# Mutating a minibinder against PF1231

The target is PF1231, an uncharacterized HTH-type transcriptional regulator from Pyrococcus furiosus.

Target sequence: MLDELDKRILYFLQEDGRRSYSEIARILGVPESTVRVRVKKMLKNGIIRKFAALINPFKAGYEIVAVIAVDVEPNKVREVAEKLAELNEVDVLGIATGAHDIFMQVTVKSLRELEEFLLDKLGKIEGIKSTETSILTSVKKWGYARVF

Starting binder: MKPEYARFIDQFYANNARAERRADLPPDVFVFVDIRVIYLGDHANFYVQVRGFDRDGNQIFRAEQSLIDGRPSEFRVRVR

Predicted structure:
């Protein structure tokens, strides 16, 4: 369970993950070792999933970010979702209720690579009935959920 | 991917390029590509659409074509 100190540490790390533990400790009035132990614990129990750079793919040689809605045979949704989640092109994937079974975001280098992903890679996965793909022509906000 | 899919897609983009030139679209037109695929086991049916928008967000161009059981539909274009 997160206590108030944990939440305050997370606030600063969500603002800048490179912020030093000594700086956070100074602001919060606790020993640096306390911050280090709390962060290590939150990494071990998965509250902090990882520290990683956030990349703008359009500046890194990737031209296409697309959102794909996937319809799957009813008895195969979990199996298909697991297979899709393993693909390197897939950034985010979730199983949903409603009109579609799976939603995912993919990043690829070119429109041809998107076509090959849809028609070759996905075409080899048993249980997929259909996909609907929308290409994001611009991304106005990059990031992940910030809850503290 | 199957060579017939690649031939269809290449022909669609060639047809679309000609249609865009005929429409004399503004140089700052914003273009979207949408793709829908139906997976039928040993082949796929699919639909490709290009839509063009002016700077005010009005759709001023649409081109679309499907490949169904190996047969291309008629290439359709609408210009405002």
């Amino acid at each position: 369970m997160l206590d108030e100190l944990d939440k305050r540490i997370l606030y600063f790390l969500q603002e800048d993950g490179r912020r030093s533990y000594s700086e956070i400790a100074r602001i919060l009035g606790v020993p640096e070792s306390t911050v280090r132990v709390r962060v290590k614990k939150m990494l071990k129990n998965g509250i902090i999933r990882k520290f990683a750079a956030l990349i703008n793919p359009f500046k890194a040689g990737y031209e296409i970010v697309a959102v794909i809605a996937v319809d799957v045979e009813p008895n195969k949704v979990r199996e298909v979702a697991e297979k899709l989640a393993e693909l390197n092109e897939v950034d985010v994937l979730g199983i949903a209720t409603g009109a579609h079974d799976i939603f995912m975001q993919v990043t690829v280098k070119s429109l041809r690579e998107l076509e090959e992903f849809l028609l070759d890679k996905l075409g080899k996965i048993e249980g997929i009935k259909s996909t609907e793909t929308s290409i994001l022509t611009s991304v106005k906000k990059w990031g992940y959920a910030r809850v503290f | 991917m199957k060579p017939e899919y690649a031939r269809f897609i290449d022909q669609f983009y060639a047809n679309n390029a000609r249609a865009e030139r005929r429409a004399d679209l503004p140089p700052d037109v914003f273009v979207f590509v949408d793709i829908r695929v139906i997976y039928l086991g040993d082949h796929a049916n699919f639909y490709v659409q290009v839509r063009g928008f002016d700077r005010d967000g009005n759709q001023i161009f649409r081109a679309e074509q499907s490949l169904i059981d190996g047969r291309p539909s008629e290439f359709r274009v609408r210009v405002r």

All structures and binding effects here are computer predictions, not measurements.

Round 1. Phe32→His changes a residue on the binder's first strand that rests against target Thr137. The change is predicted to help binding and becomes the baseline. His32 only grazes target Ser134 and Ile135, so the contacts offer little explanation, though a smaller, more polar residue may suit this spot.

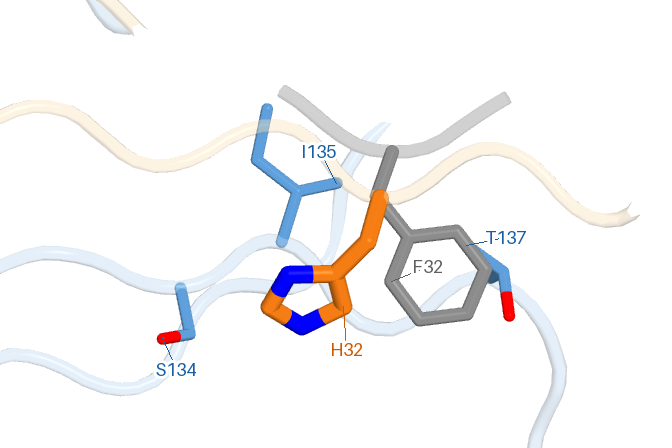
Phe32→His, with the old side chain in gray, the new one in orange, and target Ser134, Ile135 and Thr137 in blue. Dashes in these pictures mark polar contacts in a single prediction; the text counts only contacts that most of the models share.

Round 2. Val33→Leu alters the next residue, which touches target Ile135 and pairs with its backbone. After this mutation, the modelled binder holds on far more loosely than the baseline, so valine stays. Leucine reaches target Leu111, but the backbone hydrogen bond disappears, as do two polar links from the binder's helix to target Arg112 and Glu115. The extra bulk may push the partners out of alignment.

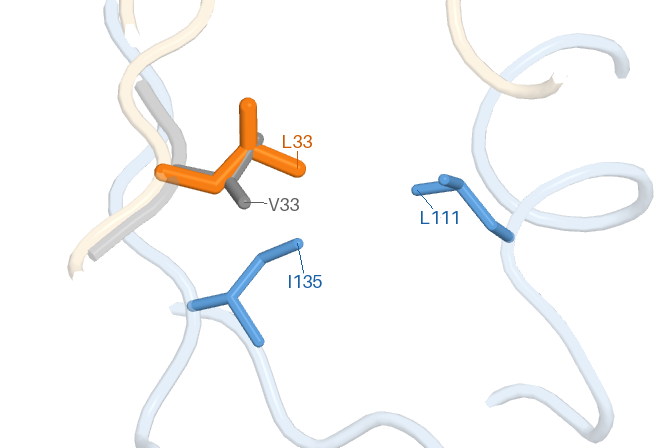
Val33→Leu beside target Leu111 and Ile135.

Round 3. Val31→Leu and Ile38→Arg change first-strand residues that lightly brush the target, the former at Thr137 and the latter at Lys129 and Ser130. Should both be adopted, the target is expected to be held far more weakly. Neither is kept. The binder can no longer be placed reliably, and the loss cannot be assigned to either mutation.

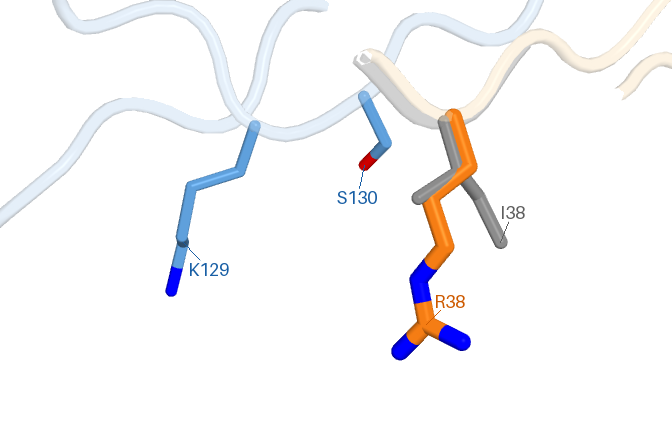
Ile38→Arg near target Lys129 and Ser130.

Round 4. Tyr13→His comes with Val37→Ser. Tyr13, on the binder's helix, touches target Leu111 and hydrogen-bonds to Glu115, while binder Val37 touches target Leu119 and pairs with the Thr131 backbone. This variant is predicted to bind far worse and is dropped. Its position on the target is uncertain, but both mutations remove nonpolar surface that may be needed to cover those leucines.

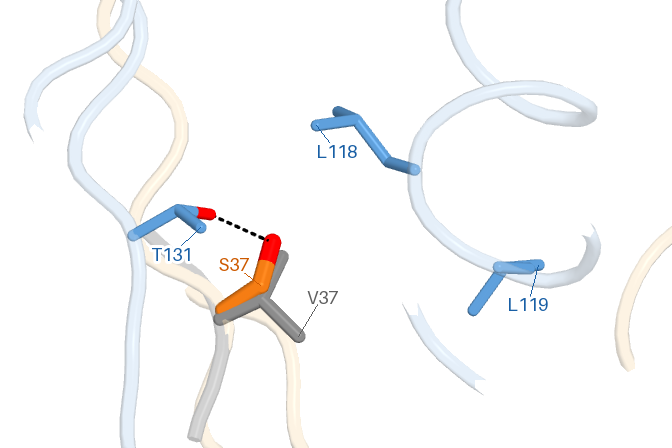
Val37→Ser with target Leu118, Leu119 and Thr131.

Round 5. Arg36→Tyr and Tyr39→Glu both fall on the first strand. Arg36 forms a salt bridge with target Glu132. Tyr39 nestles against target Leu122, Gly123 and Ile128 through Thr131, hydrogen-bonding to Thr131 and the backbones of Leu118 and Lys129. For this binder, the pair greatly hinders predicted binding, and the baseline stands. No dependable binding arrangement emerges. Losing the well-embedded tyrosine ring is a plausible cause, although that mutation is not tested alone.

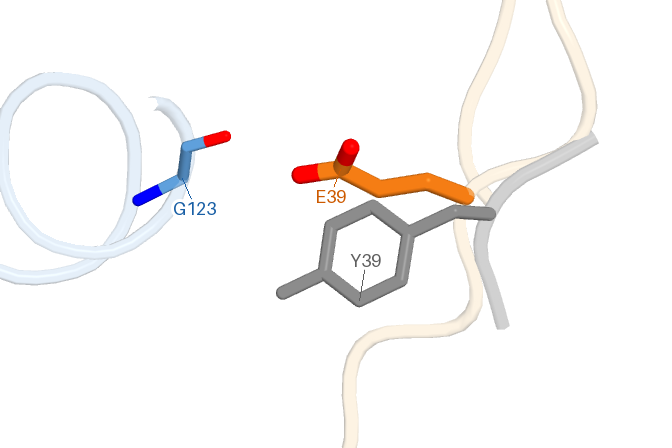
Tyr39→Glu near target Gly123, with the old binder overlaid on the new pose.

Round 6. Ile9→Phe enlarges a helix residue that lies against target Glu115. As far as predicted binding goes, it is slightly beneficial, and it joins the baseline. Phe9 keeps that contact and also reaches target Leu119, while binder Met1 loses touch with target Glu116. The ring probably covers more of the target helix's hydrophobic face.

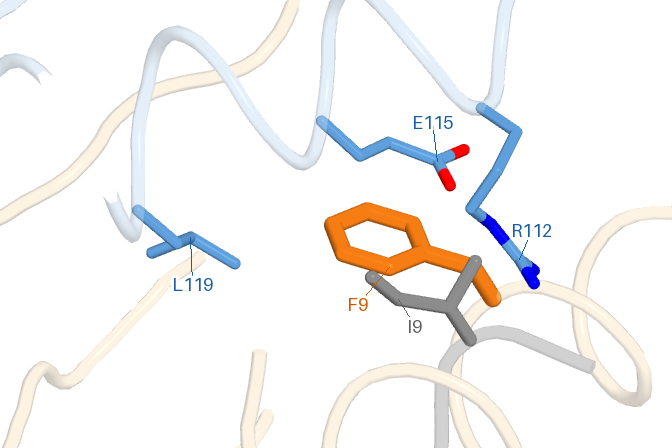
Ile9→Phe with target Arg112, Glu115 and Leu119.

Round 7. Val33→Thr revisits the partner of target Ile135, while Phe46→Leu trims a second-strand residue touching target Leu119. The double change helps computed binding slightly, and both mutations carry forward. Each residue keeps its contacts, and binder Val37 shifts from target Leu119 to Leu118. Threonine's valine-like shape may preserve the strand pairing that leucine loses, but neither mutation can claim the gain alone.

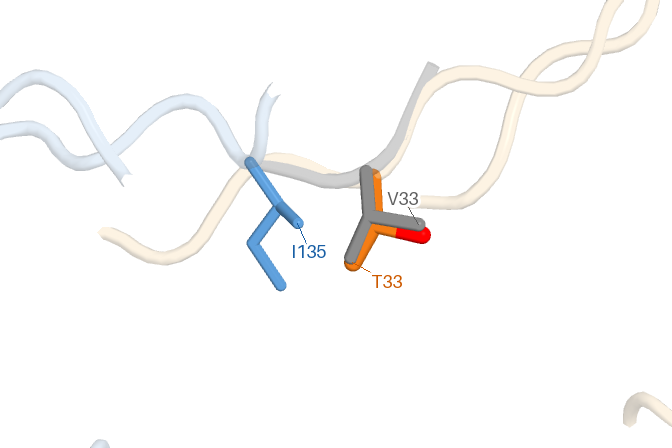
Val33→Thr beside target Ile135.

Round 8. Phe9→Met is paired with Ile35→Leu. Phe9 touches target Glu115 and Leu119, while Ile35, on the first strand, touches target Leu118 and pairs with the Thr133 backbone. After these mutations, the binder is expected to hold on more loosely than the baseline, so both are discarded. Leu35 keeps its contacts, but Met9 misses target Leu119. That lost packing may matter, though the two effects are not separated.

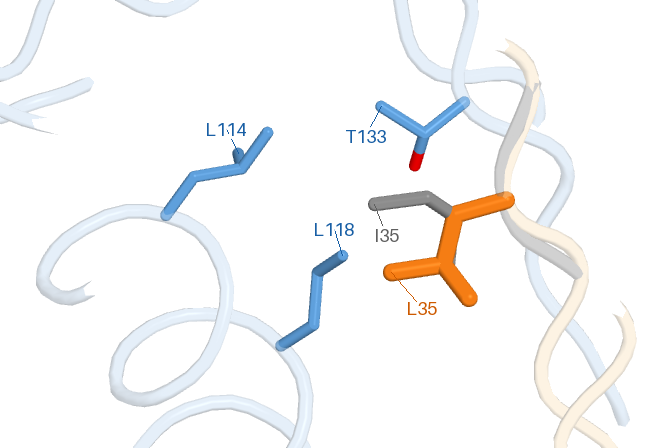
Ile35→Leu with target Leu114, Leu118 and Thr133.

Round 9. Val31→Leu returns with Asn45→Asp. Val31 skims target Thr137, and Asn45, on the second strand, has no lasting target contact. Should the pair be adopted, the predicted grip would be about equally tight, so the baseline is unchanged. Both positions remain peripheral, which probably explains the tolerance. Binder Arg36 loses its salt bridge to target Glu132 at no evident cost.

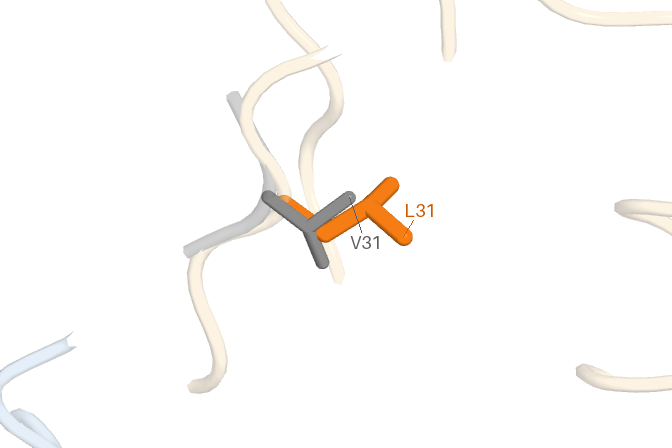
Val31→Leu, with no target residue close enough to draw.

Round 10. Ile35→Asn puts a polar side chain where isoleucine meets target Leu118. The variant probably binds about equally well, according to the prediction, and isoleucine stays. Asn35 gives up that packing but keeps the backbone bond to target Thr133, suggesting that strand pairing matters more here than the side chain.

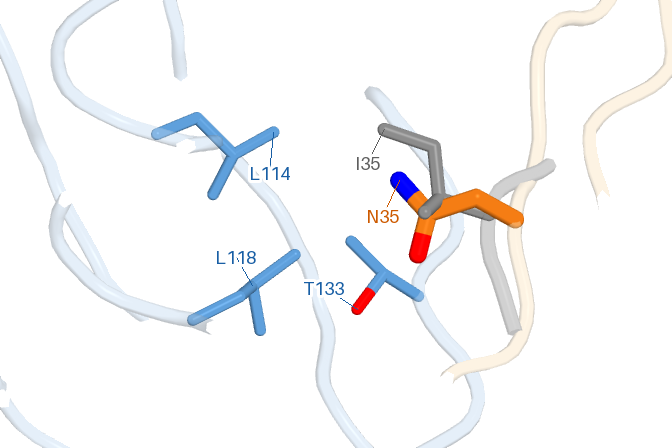
Ile35→Asn with target Leu114, Leu118 and Thr133.

Round 11. Tyr13→Arg replaces the helix ring resting on target Leu111. For this binder, the mutation is computed to be roughly binding-neutral and is not kept. Arg13 leaves the leucine and forms a salt bridge with target Glu115, but it also sits near target Arg112. Repulsion between the positive charges may offset the new attraction.

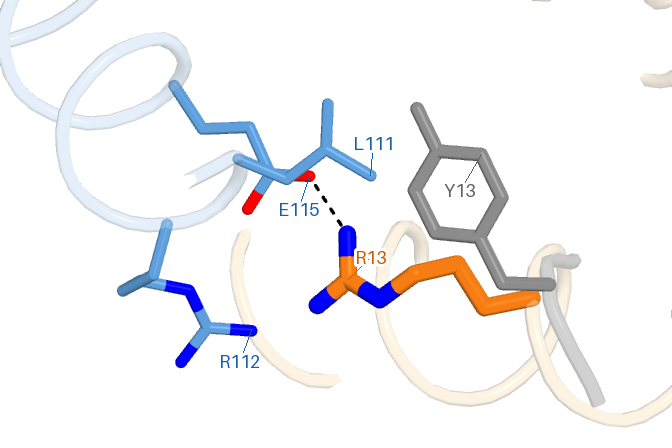
Tyr13→Arg with target Leu111, Arg112 and Glu115.

Round 12. Ala44→Trp puts a large ring on the second strand, where alanine only just reaches target Leu119. As far as modelled binding goes, this is detrimental, so alanine remains. Trp44 contacts target Leu119 and Gly123 and hydrogen-bonds to the Leu119 backbone, but binder Phe9 and Leu46 both lose that leucine. The tryptophan seems to displace packing worth more than it adds.

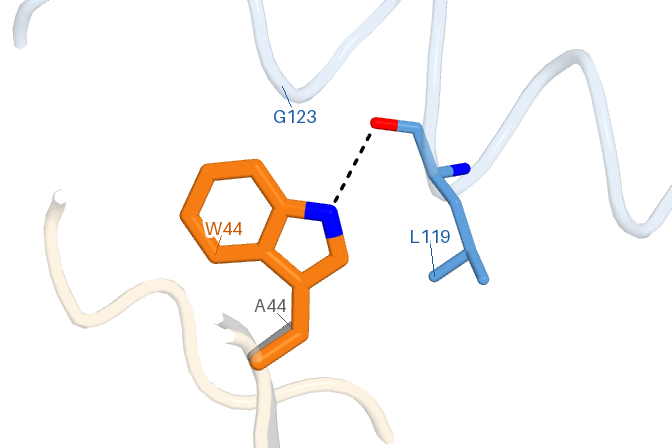
Ala44→Trp beside target Leu119 and Gly123.

Round 13. Tyr13→Lys again replaces the ring on target Leu111. The change is about neutral for predicted binding, and tyrosine stays. Lysine keeps the leucine contact and forms a salt bridge with target Glu115. As with arginine, the nearby positive charge of target Arg112 may cancel the benefit.

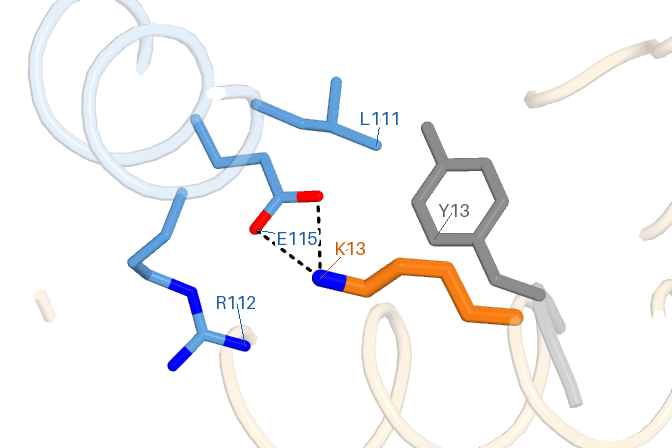
Tyr13→Lys with target Leu111, Arg112 and Glu115.

Round 14. Phe30→Glu and Ile38→Arg act near opposite ends of the first strand. Phe30 leans on target Thr137, and Ile38 brushes target Lys129 and Ser130. After both mutations, the binder is predicted to hold on more tightly, making this the new baseline. Glu30 keeps the packing and adds a hydrogen bond to target Thr137, which binder His32 now touches too. Arg38 still makes only glancing contact, and binder Arg36 loses its salt bridge. A polar partner for the threonine may explain the gain, though the mutations are not tested apart. Both round 3 mutations have now been tolerated in other settings, and the contacts do not explain their earlier result.

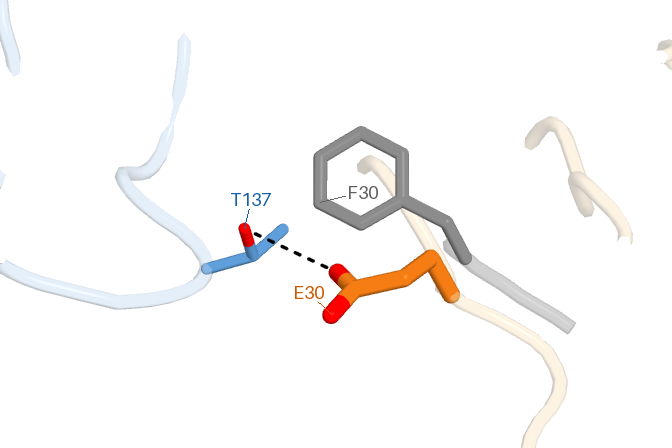
Phe30→Glu beside target Thr137.

Round 15. Tyr13→Arg returns with Arg22→Glu, also on the helix. Tyr13 touches target Leu111 and hydrogen-bonds to Glu115, whereas binder Arg22 has no consistent target partner. Should both be adopted, the target is expected to be held about as tightly, so the baseline stands. Arg13 keeps the leucine contact and again appears to balance attraction to target Glu115 against repulsion from Arg112. Glu22 stays out of the interface.

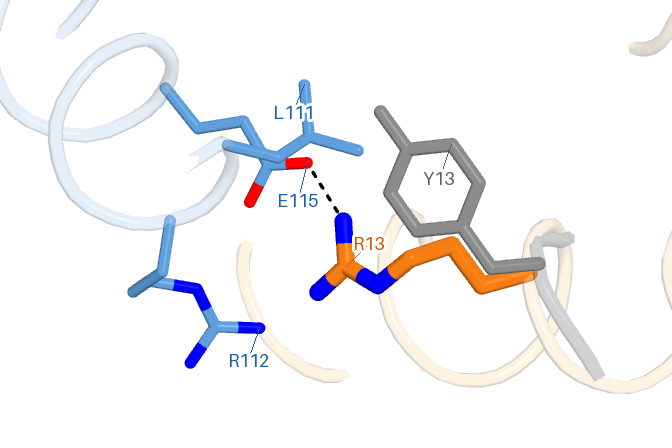
Tyr13→Arg near target Leu111, Arg112 and Glu115.

Round 16. His32→Asn changes a strand residue now lying against target Thr137. The variant is predicted to bind about equally well, and histidine is retained. Asparagine makes the same contact, consistent with this site suiting modest polar side chains without needing a ring.

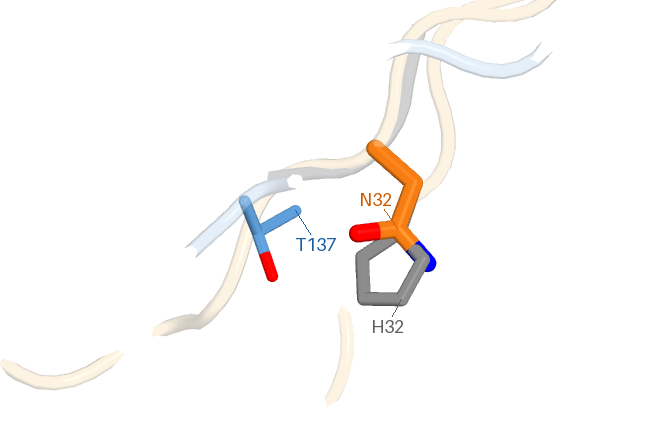
His32→Asn beside target Thr137.

Round 17. Met1→Arg comes with Asp34→Ser. Met1, in the binder's opening loop, lies across target Arg112, Glu115 and Leu119, with a backbone hydrogen bond to Asp120. Asp34, on the first strand, hydrogen-bonds to target Ser134. For this binder, the pair hinders computed binding and is dropped. Arg1 contacts only target Asp120, Ser34 loses the hydrogen bond, and binder Tyr13 loses its bond to target Glu115. Any of these losses could contribute.

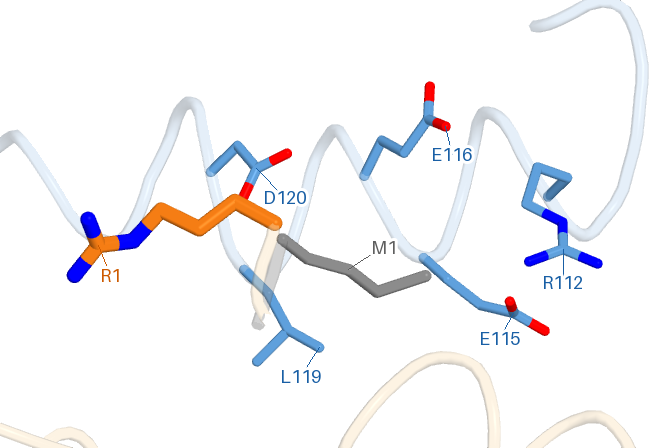
Met1→Arg with target Arg112, Glu115, Glu116, Leu119 and Asp120.

The best design overall is the round 14 baseline, which is predicted to bind far better than the start. It carries Ile9→Phe, Phe30→Glu, Phe32→His, Val33→Thr, Ile38→Arg and Phe46→Leu.

Final binder: MKPEYARFFDQFYANNARAERRADLPPDVEVHTDIRVRYLGDHANLYVQVRGFDRDGNQIFRAEQSLIDGRPSEFRVRVR

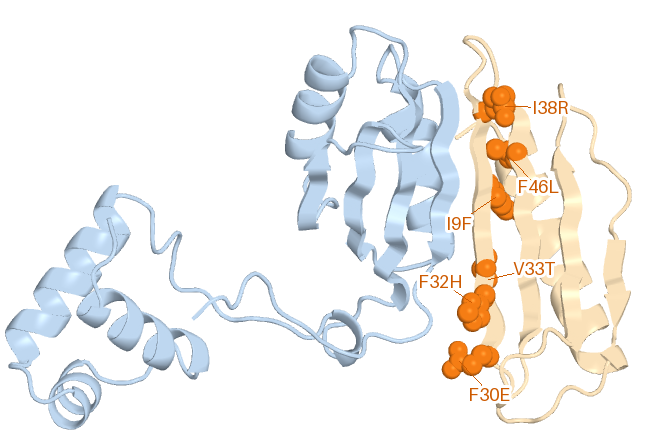
The final complex, with the target in pale blue, the binder in pale orange and the mutated side chains as orange spheres.

The predictions favor a binder that pairs a strand with the target's own, using the backbones of positions 33, 35, 37 and 39 to meet target Ile135, Thr133, Thr131 and Lys129. Position 33 suits compact valine or threonine, and 35 accepts isoleucine or asparagine. Val37 and Tyr39 look worth preserving, though that evidence comes from paired mutations. Near target Thr137, the favored residues are polar: glutamate at 30 and histidine or asparagine at 32.

The predictions also favor hydrophobic cover for target Leu119, supplied by binder Met1, Tyr5, Phe9 and Leu46. Alongside it, binder Asp10 pairs with target Arg112, and tyrosine, arginine or lysine at 13 can engage target Glu115. The changes to avoid are extra bulk at 33 or 44 and, more tentatively, replacements that strip nonpolar packing from positions 1, 9, 37 or 39.